# A helical minibinder against a bacterial head-to-tail stopper

An aspartate set beside a cluster of hydrophobic side chains marks this site on the head-to-tail stopper, a protein from bacteria. The binder is a 78-residue miniprotein that meets the site with two helices. All structures and outcomes here are computed, so "better" and "worse" refer to predictions and not to measured binding.

Target sequence: MTALPRALASIFANPIMARDATLFPGGAGTGTPLRVIARLPDDVTTFAGARVLSDTLVVDMLVSSAPNLAPGDRIDMDGSSYTVQGEPVRDTERLIWTAELVPA

Starting binder: SELDEEVIKLIEQFVSLRDWAGDIIKSRAKQAYREMKEGGIPDIVDIALEFAEFVRQAMSLFEEVKEEIIQEIEEALQ

Co-folded model of the target and the binder:
Amino acid sequence: MTALPRALASIFANPIMARDATLFPGGAGTGTPLRVIARLPDDVTTFAGARVLSDTLVVDMLVSSAPNLAPGDRIDMDGSSYTVQGEPVRDTERLIWTAELVPA
Amino acid sequence: SELDEEVIKLIEQFVSLRDWAGDIIKSRAKQAYREMKEGGIPDIVDIALEFAEFVRQAMSLFEEVKEEIIQEIEEALQ
């Protein structure tokens, strides 16, 4: 039972797998450190010839790092600000939030 | 039985991890492909090396978890 949470913590700590971000619950305050894995939505396999209306990112993060993640929270990373769009999705077995981000 | 439920949960955790691992590797591959299309030849080599290192790190970490889950299953079956 302890293998999966420990493995996920190691994955998000890995500098090759994840990157630094800052979480601002409700979009305000001083922010808290956050590790995220940023990925593209599955439906953006070709950008040439297609306008991606959703210049969205999909991010994964540990639930323990953002237990109250909610729509409207702000996440800053790579010098840009993003807002959580819609309800974040959690798979209990993965202990991971998956959230769509749009430019703030 | 409760033993069967415990083994089933461990198998489900492994499948969930495998699926998630596949998703992030696939997404990183798509990102690398897009960067290669936009870059020149020196960028292509750097992008490929960064992707290879990503895959190496991901596979190593997932293999460690796989072995731990298999060991837990074996212990549950004792």

That aspartate is target Asp60. It hydrogen-bonds to Trp20 of binder helix 1, which also packs against target Leu8, Ile11, Phe12, Ile37 and Ile96. Further along, helix 1 passes the target loop containing Arg39, Leu40 and Pro41. Binder helix 2 runs from target Ile16 and Met17 toward Ala3. Each candidate is built on the current lead, initially the starting binder, and compared with it.

## The Arg39 loop and the binder's supporting positions

Candidate 1 changes Lys30 to Arg in helix 1 and ranks about the same. The lysine only grazes target Asp42, whereas the arginine forms a salt bridge with it and hydrogen-bonds to the Leu40 backbone. These bonds may do little more than replace interactions with water, and the mutation is not kept.

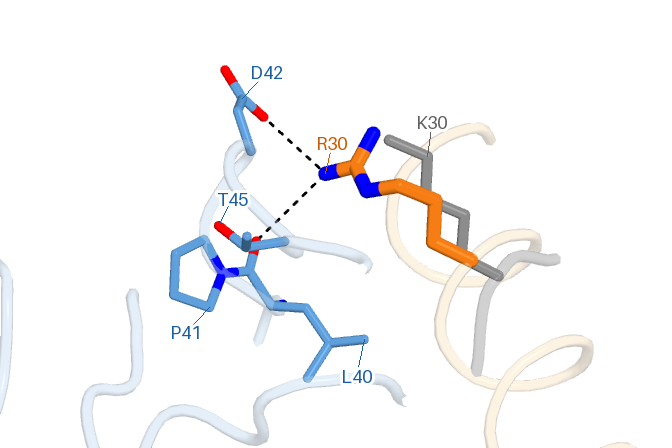
Binder Lys30 (gray) to Arg (orange), with target Leu40, Pro41, Asp42 and Thr45 in blue. Throughout, dashed lines are the polar contacts of just the one model drawn; the discussion ignores those that don't recur across predictions.

Candidate 2 combines Lys9 to Ile in helix 1 with Phe62 to Asn in helix 2, and predicted affinity decreases sharply. Neither original residue touches the target consistently, yet the variant has no reliable binding pose. Losing a large hydrophobic side chain could weaken the binder's own packing, but the mutations are not separated.

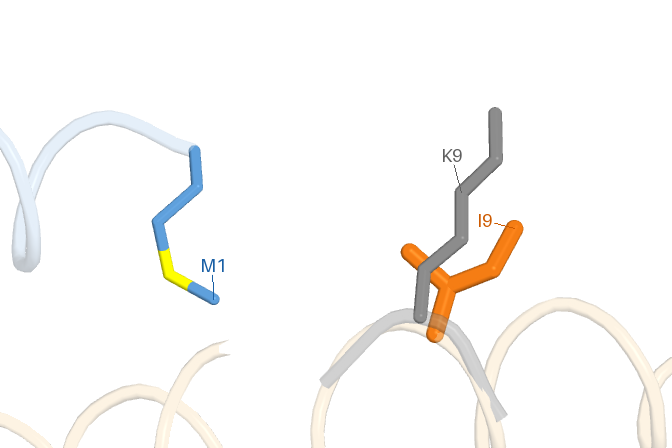
Binder Lys9 to Ile, shown with target Met1.

With Asp23 to Glu in helix 1, candidate 3 leaves the ranking essentially unchanged. The aspartate makes only marginal contact with target Arg39. The longer glutamate brings its negative charge near target Asp42, and binder Leu17 loses contact with target Leu4. Lengthening this acid offers no evident benefit.

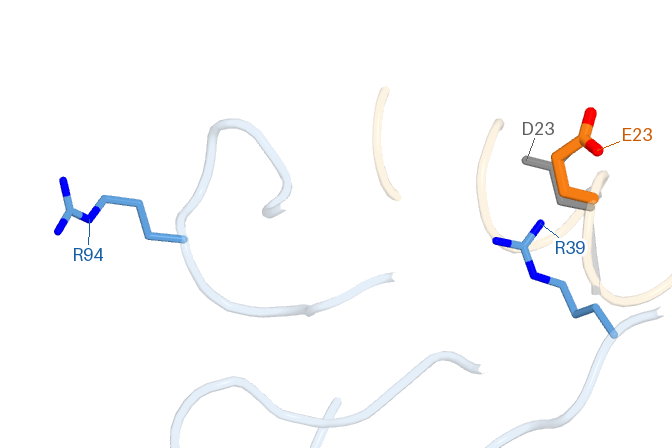
Binder Asp23 to Glu, shown with target Arg39 and Arg94.

Candidate 4 carries Lys26 to Asn and Ser27 to Val in helix 1, plus Glu72 to Ser in helix 2. It ranks far worse. Ser27 is the only one well engaged in the lead, lying against target Arg39 and hydrogen-bonding to the Leu40 backbone. A valine side chain cannot make that bond, which may contribute, although no dependable pose is available to show it.

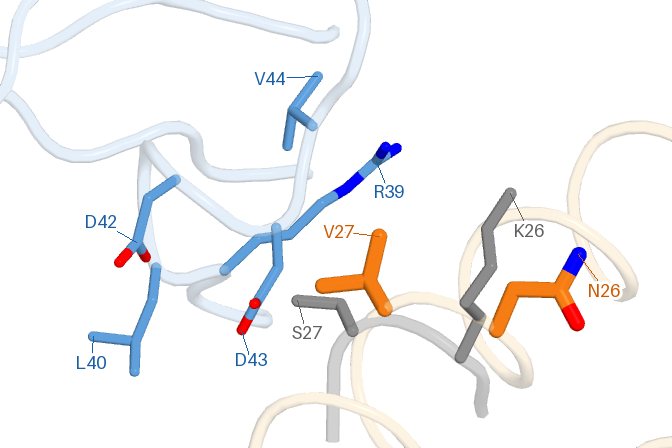
Binder Ser27 to Val and Lys26 to Asn, shown with target Arg39, Leu40 and Asp42.

## The two helical faces

Candidate 5 introduces Leu61 to His, Phe62 to Arg and Ile69 to Arg in helix 2, and predicted affinity decreases greatly. Leu61 ordinarily packs against target Ile11 and Asn14, while Ile69 brushes Ala3. Making three hydrophobic positions polar or charged could disturb both the interface and the fold. The variant's placement is too uncertain to tell which.

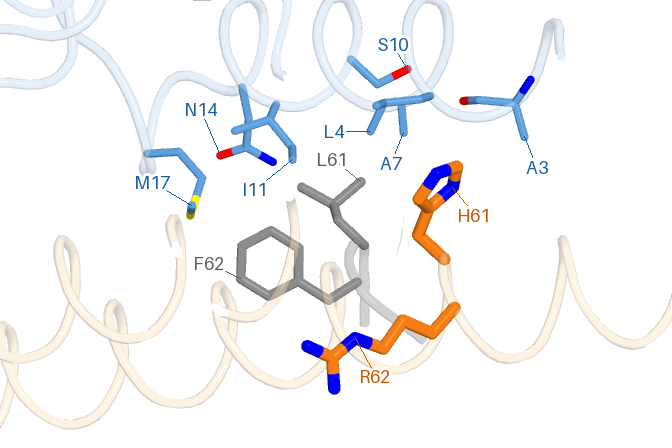
Binder Leu61 to His and Phe62 to Arg, overlaid on the earlier pose, with target Ile11, Asn14 and Met17.

Ser27 to Tyr and Leu61 to Val make candidate 6, which ranks worse. The tyrosine spreads over target Ala38, Arg39 and Leu40 but gives up the backbone hydrogen bond. The shorter valine keeps target Ile11 and loses Asn14. Either loss may matter, and new polar contacts from binder Gln13 to target Glu93 and binder Asp23 to target Arg39 do not compensate.

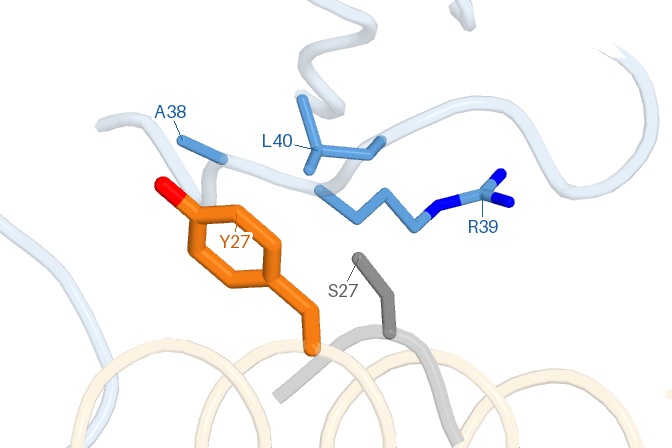
Binder Ser27 to Tyr, shown with target Ala38, Arg39 and Leu40.

Candidate 7 joins Arg34 to Tyr in helix 1 with Glu53 to Met and Gln57 to Met in helix 2, and predicted affinity holds about level. Tyr34 retains target Leu40 and adds Arg51, while Met53 largely withdraws from Ile16. Met57 trades a hydrogen bond to target Asn14 for packing across Asn14, Ile16 and Met17. Gains and losses may cancel, and the lead stays.

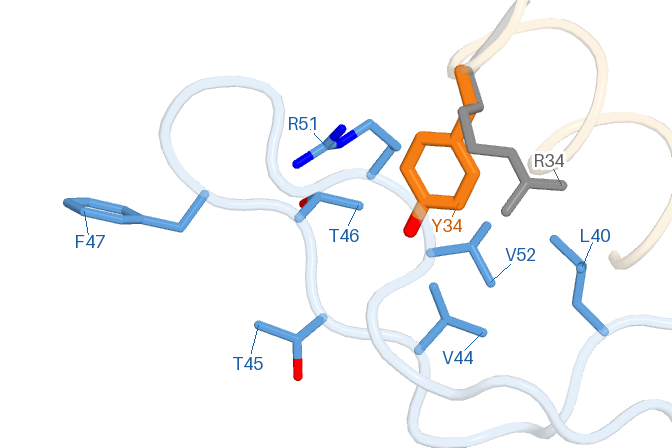
Binder Arg34 to Tyr, shown with target Leu40, Phe47 and Arg51.

In candidate 8, Lys26 to Asn accompanies Phe62 to Gln, and the design ranks worse. Neither position has a stable target contact in the lead, and the variant is not placed with confidence. Every polar replacement of Phe62 so far comes with a decline, suggesting a structural role, but each has companions. Asn26, a weaker helix former than lysine, also appears in candidate 4.

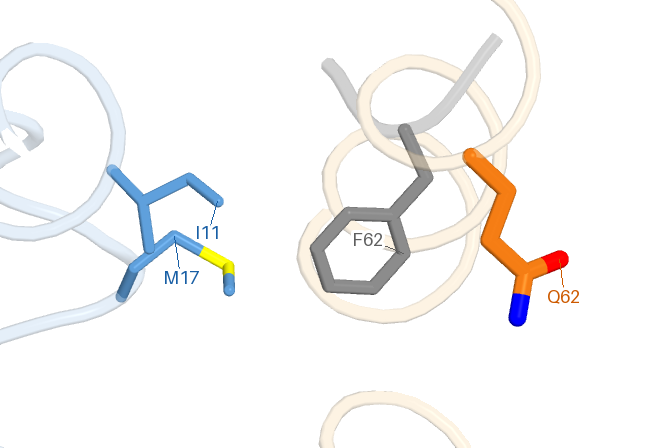
Binder Phe62 to Gln, overlaid on the earlier pose, with target Ile11 and Met17.

Candidate 9 pairs Arg28 to Tyr in helix 1 with Phe54 to Leu in helix 2. Predicted affinity decreases. Arg28 has no regular target partner, but Phe54 rests on target Ile16 and Met17. Leucine may cover these less well than an aromatic ring, although the pose is unresolved and Tyr28 could share responsibility.

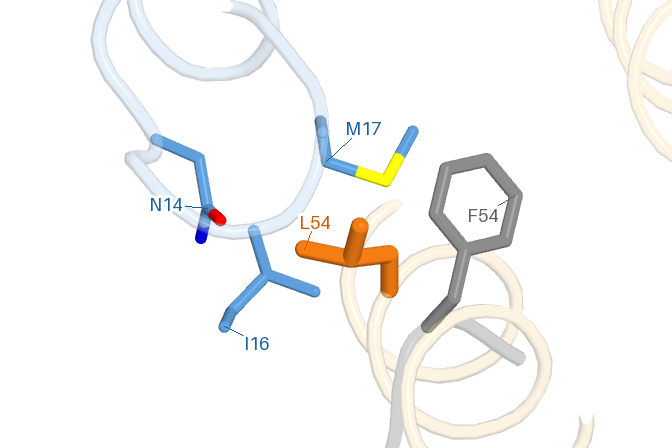
Binder Phe54 to Leu, overlaid on the earlier pose, with target Asn14, Ile16 and Met17.

## The flanks of Trp20 and the Ile11–Met17 surface

Candidate 10 shortens Glu12 to Asp in helix 1, with no appreciable change in rank. The glutamate sits close to the like charge of target Glu93, and the aspartate draws away from it. Binder Gln31 also loses contact with target Leu40. The repulsion appears to be a minor cost, and Glu12 remains.

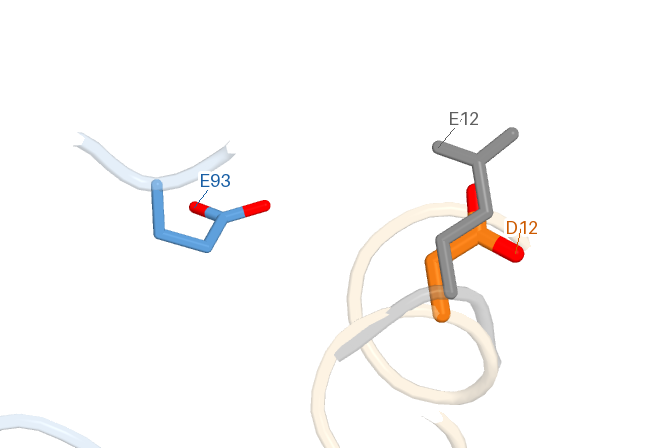
Binder Glu12 to Asp, shown with target Glu93.

Candidate 11 changes Asp23 to Gly, and predicted affinity increases greatly. Position 23 still only skims target Arg39, so its own contacts do not explain the gain. Elsewhere, binder Phe62 now packs on target Met17 and binder Val65 on target Leu8, while the Leu17 contact with target Leu4 and the Glu68 salt bridge to target Arg6 disappear. Removing the side chain may let the binder settle in a way that neither aspartate nor glutamate allows. This becomes the current lead.

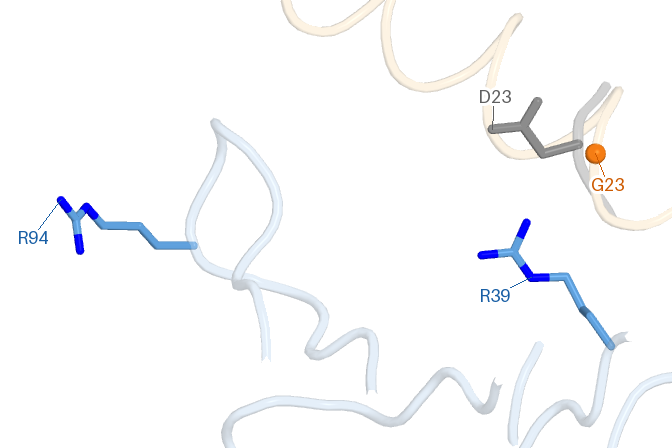
Binder Asp23 to Gly, shown with target Arg39 and Arg94.

Leu61 to Ile is the sole mutation in candidate 12, which ranks far worse. In the current lead, the leucine reaches target Ser10, Ile11, Asn14 and Met17, whereas isoleucine keeps only Ile11. Binder Phe62 loses target Ile11 and Met17, and Val65 loses Leu8, despite some contacts gained around target Ala3, Leu4 and Arg6. Isoleucine, like the valine of candidate 6, branches next to the backbone, so shape appears to matter beyond hydrophobicity.

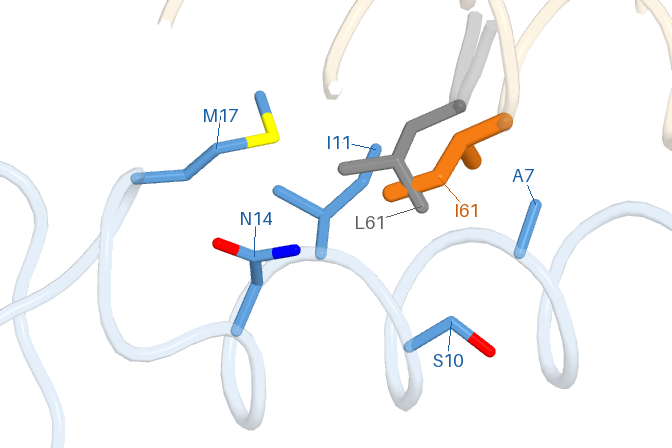
Binder Leu61 to Ile, shown with target Ser10, Ile11, Asn14 and Met17.

Candidate 13 combines Gln31 to Ala, Phe54 to Met and Glu68 to Thr, and predicted affinity decreases steeply. Ala31 gives up a faint contact with target Leu40, and Thr68 stays against Ala3. Met54 holds target Ile16 but releases Met17. Binder Gln57 also loses its hydrogen bond to target Asn14, and Leu61 leaves Ser10. As in candidate 9, losing the ring at position 54 is a plausible but unisolated cause.

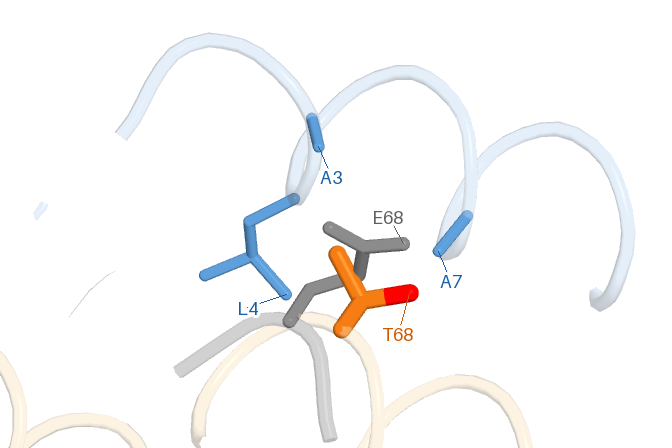
Binder Glu68 to Thr, shown with target Ala3, Leu4 and Ala7.

## The ends of the interface

Candidate 14 brings together Lys30 to Arg and Phe54 to Tyr, and it ranks better. Where lysine hardly meets the target loop, arginine packs on Leu40 and hydrogen-bonds to the Pro41 backbone. Tyrosine preserves the ring's contacts with target Ile16 and Met17. Arg30 alone is neutral in candidate 1, but that binder lacks Gly23, so the gain could come from either mutation or both. Both pass into the current lead.

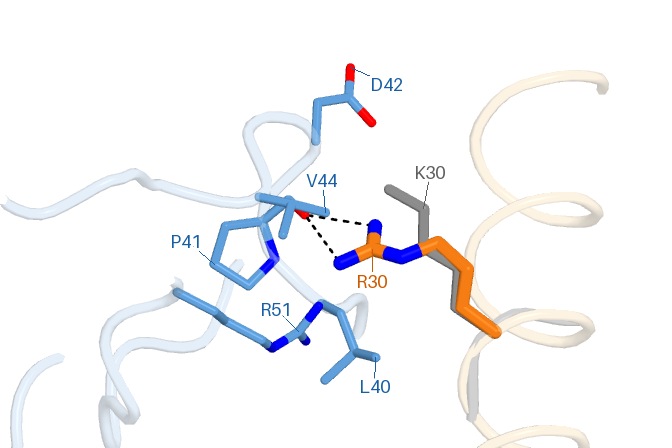
Binder Lys30 to Arg, shown with target Leu40, Pro41 and Asp42.

For candidate 15, with Ser27 to Asp, Ala29 to Gly and Val65 to Phe, predicted affinity increases. Asp27 keeps the hydrogen bond to the target Leu40 backbone and adds a salt bridge to Arg39. Position 29 stays clear of the target. Phe65 retains target Leu4 and Ala7 and exchanges Leu8 for Ala3, while binder Leu17 takes up Leu4 and Leu8 and Gln13 meets Leu4. Binder Phe62 leaves target Ile11 and Met17, and Trp20 packs less against Asp60. Charge pairing and aromatic packing may both help, and all three mutations enter the current lead.

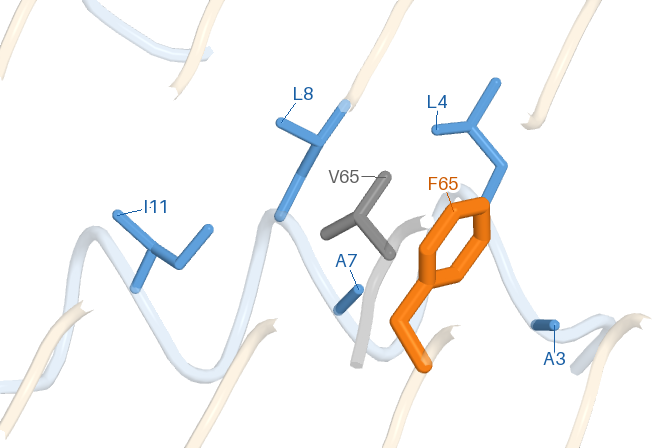
Binder Val65 to Phe, shown with target Ala3, Leu4, Ala7 and Leu8.

Candidate 16 carries Asp27 to Glu, Arg34 to Glu and Glu68 to Leu, and ranks far worse. Glu27 keeps the salt bridge and backbone hydrogen bond but no longer packs on target Leu40, and Glu34 loses a slight contact with the same residue. Leu68 lies against target Ala3 and Arg6 without the former salt bridge, and binder Gln57 leaves target Met17. Looser packing on Leu40 and the lost charge pair could both contribute. None of these mutations is kept.

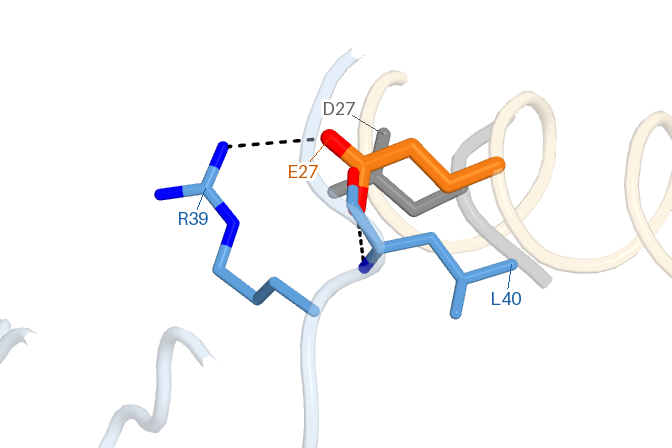
Binder Asp27 to Glu, shown with target Arg39 and Leu40.

## What the target asks of a binder

Candidate 15 is the best design overall, ranking far better than the start, with a confidently predicted interface. It carries Asp23 to Gly, Ser27 to Asp, Ala29 to Gly, Lys30 to Arg, Phe54 to Tyr and Val65 to Phe.

Final binder: SELDEEVIKLIEQFVSLRDWAGGIIKDRGRQAYREMKEGGIPDIVDIALEFAEYVRQAMSLFEEFKEEIIQEIEEALQ

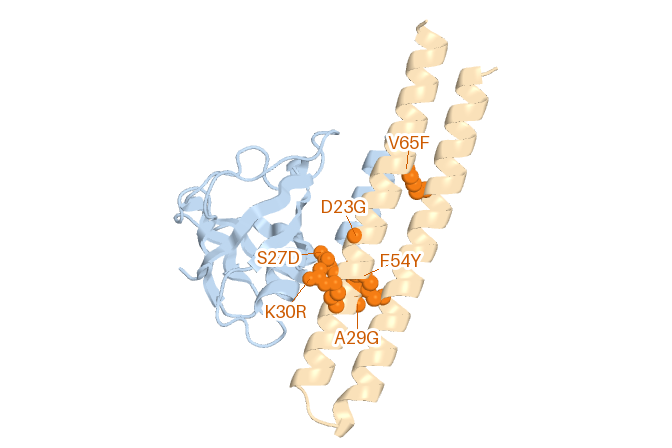
The final complex, with the target pale blue, the binder pale orange and side chains that differ from the start as orange spheres.

The predictions favor a hydrophobic center with polar contacts at its edges. Binder Trp20, never mutated here, fills the patch beside target Asp60, flanked by Leu17 on target Leu4 and Leu8 and by Ile24 on target Ile37. Single mutations give the firmest preferences: glycine over an acid at binder position 23, and leucine over isoleucine at position 61, facing target Ile11 and Asn14.

The other preferences come from combined mutations. Target Ile16 and Met17 favor an aromatic ring at binder position 54, and the target helix around Leu4 and Ala7 accommodates phenylalanine at position 65. The Arg39 loop suits a short hydrogen-bonding residue at position 27, with aspartate also pairing with Arg39. In the best design, binder Arg30 reaches that loop's backbone and target Asp42, while Glu68 pairs with target Arg6.

The predictions argue most clearly against branching next to the backbone at position 61. More tentatively, they disfavor removing the ring at 54, placing a larger residue at 27, replacing Glu68, or making Phe62 polar even when it appears to lie outside the interface.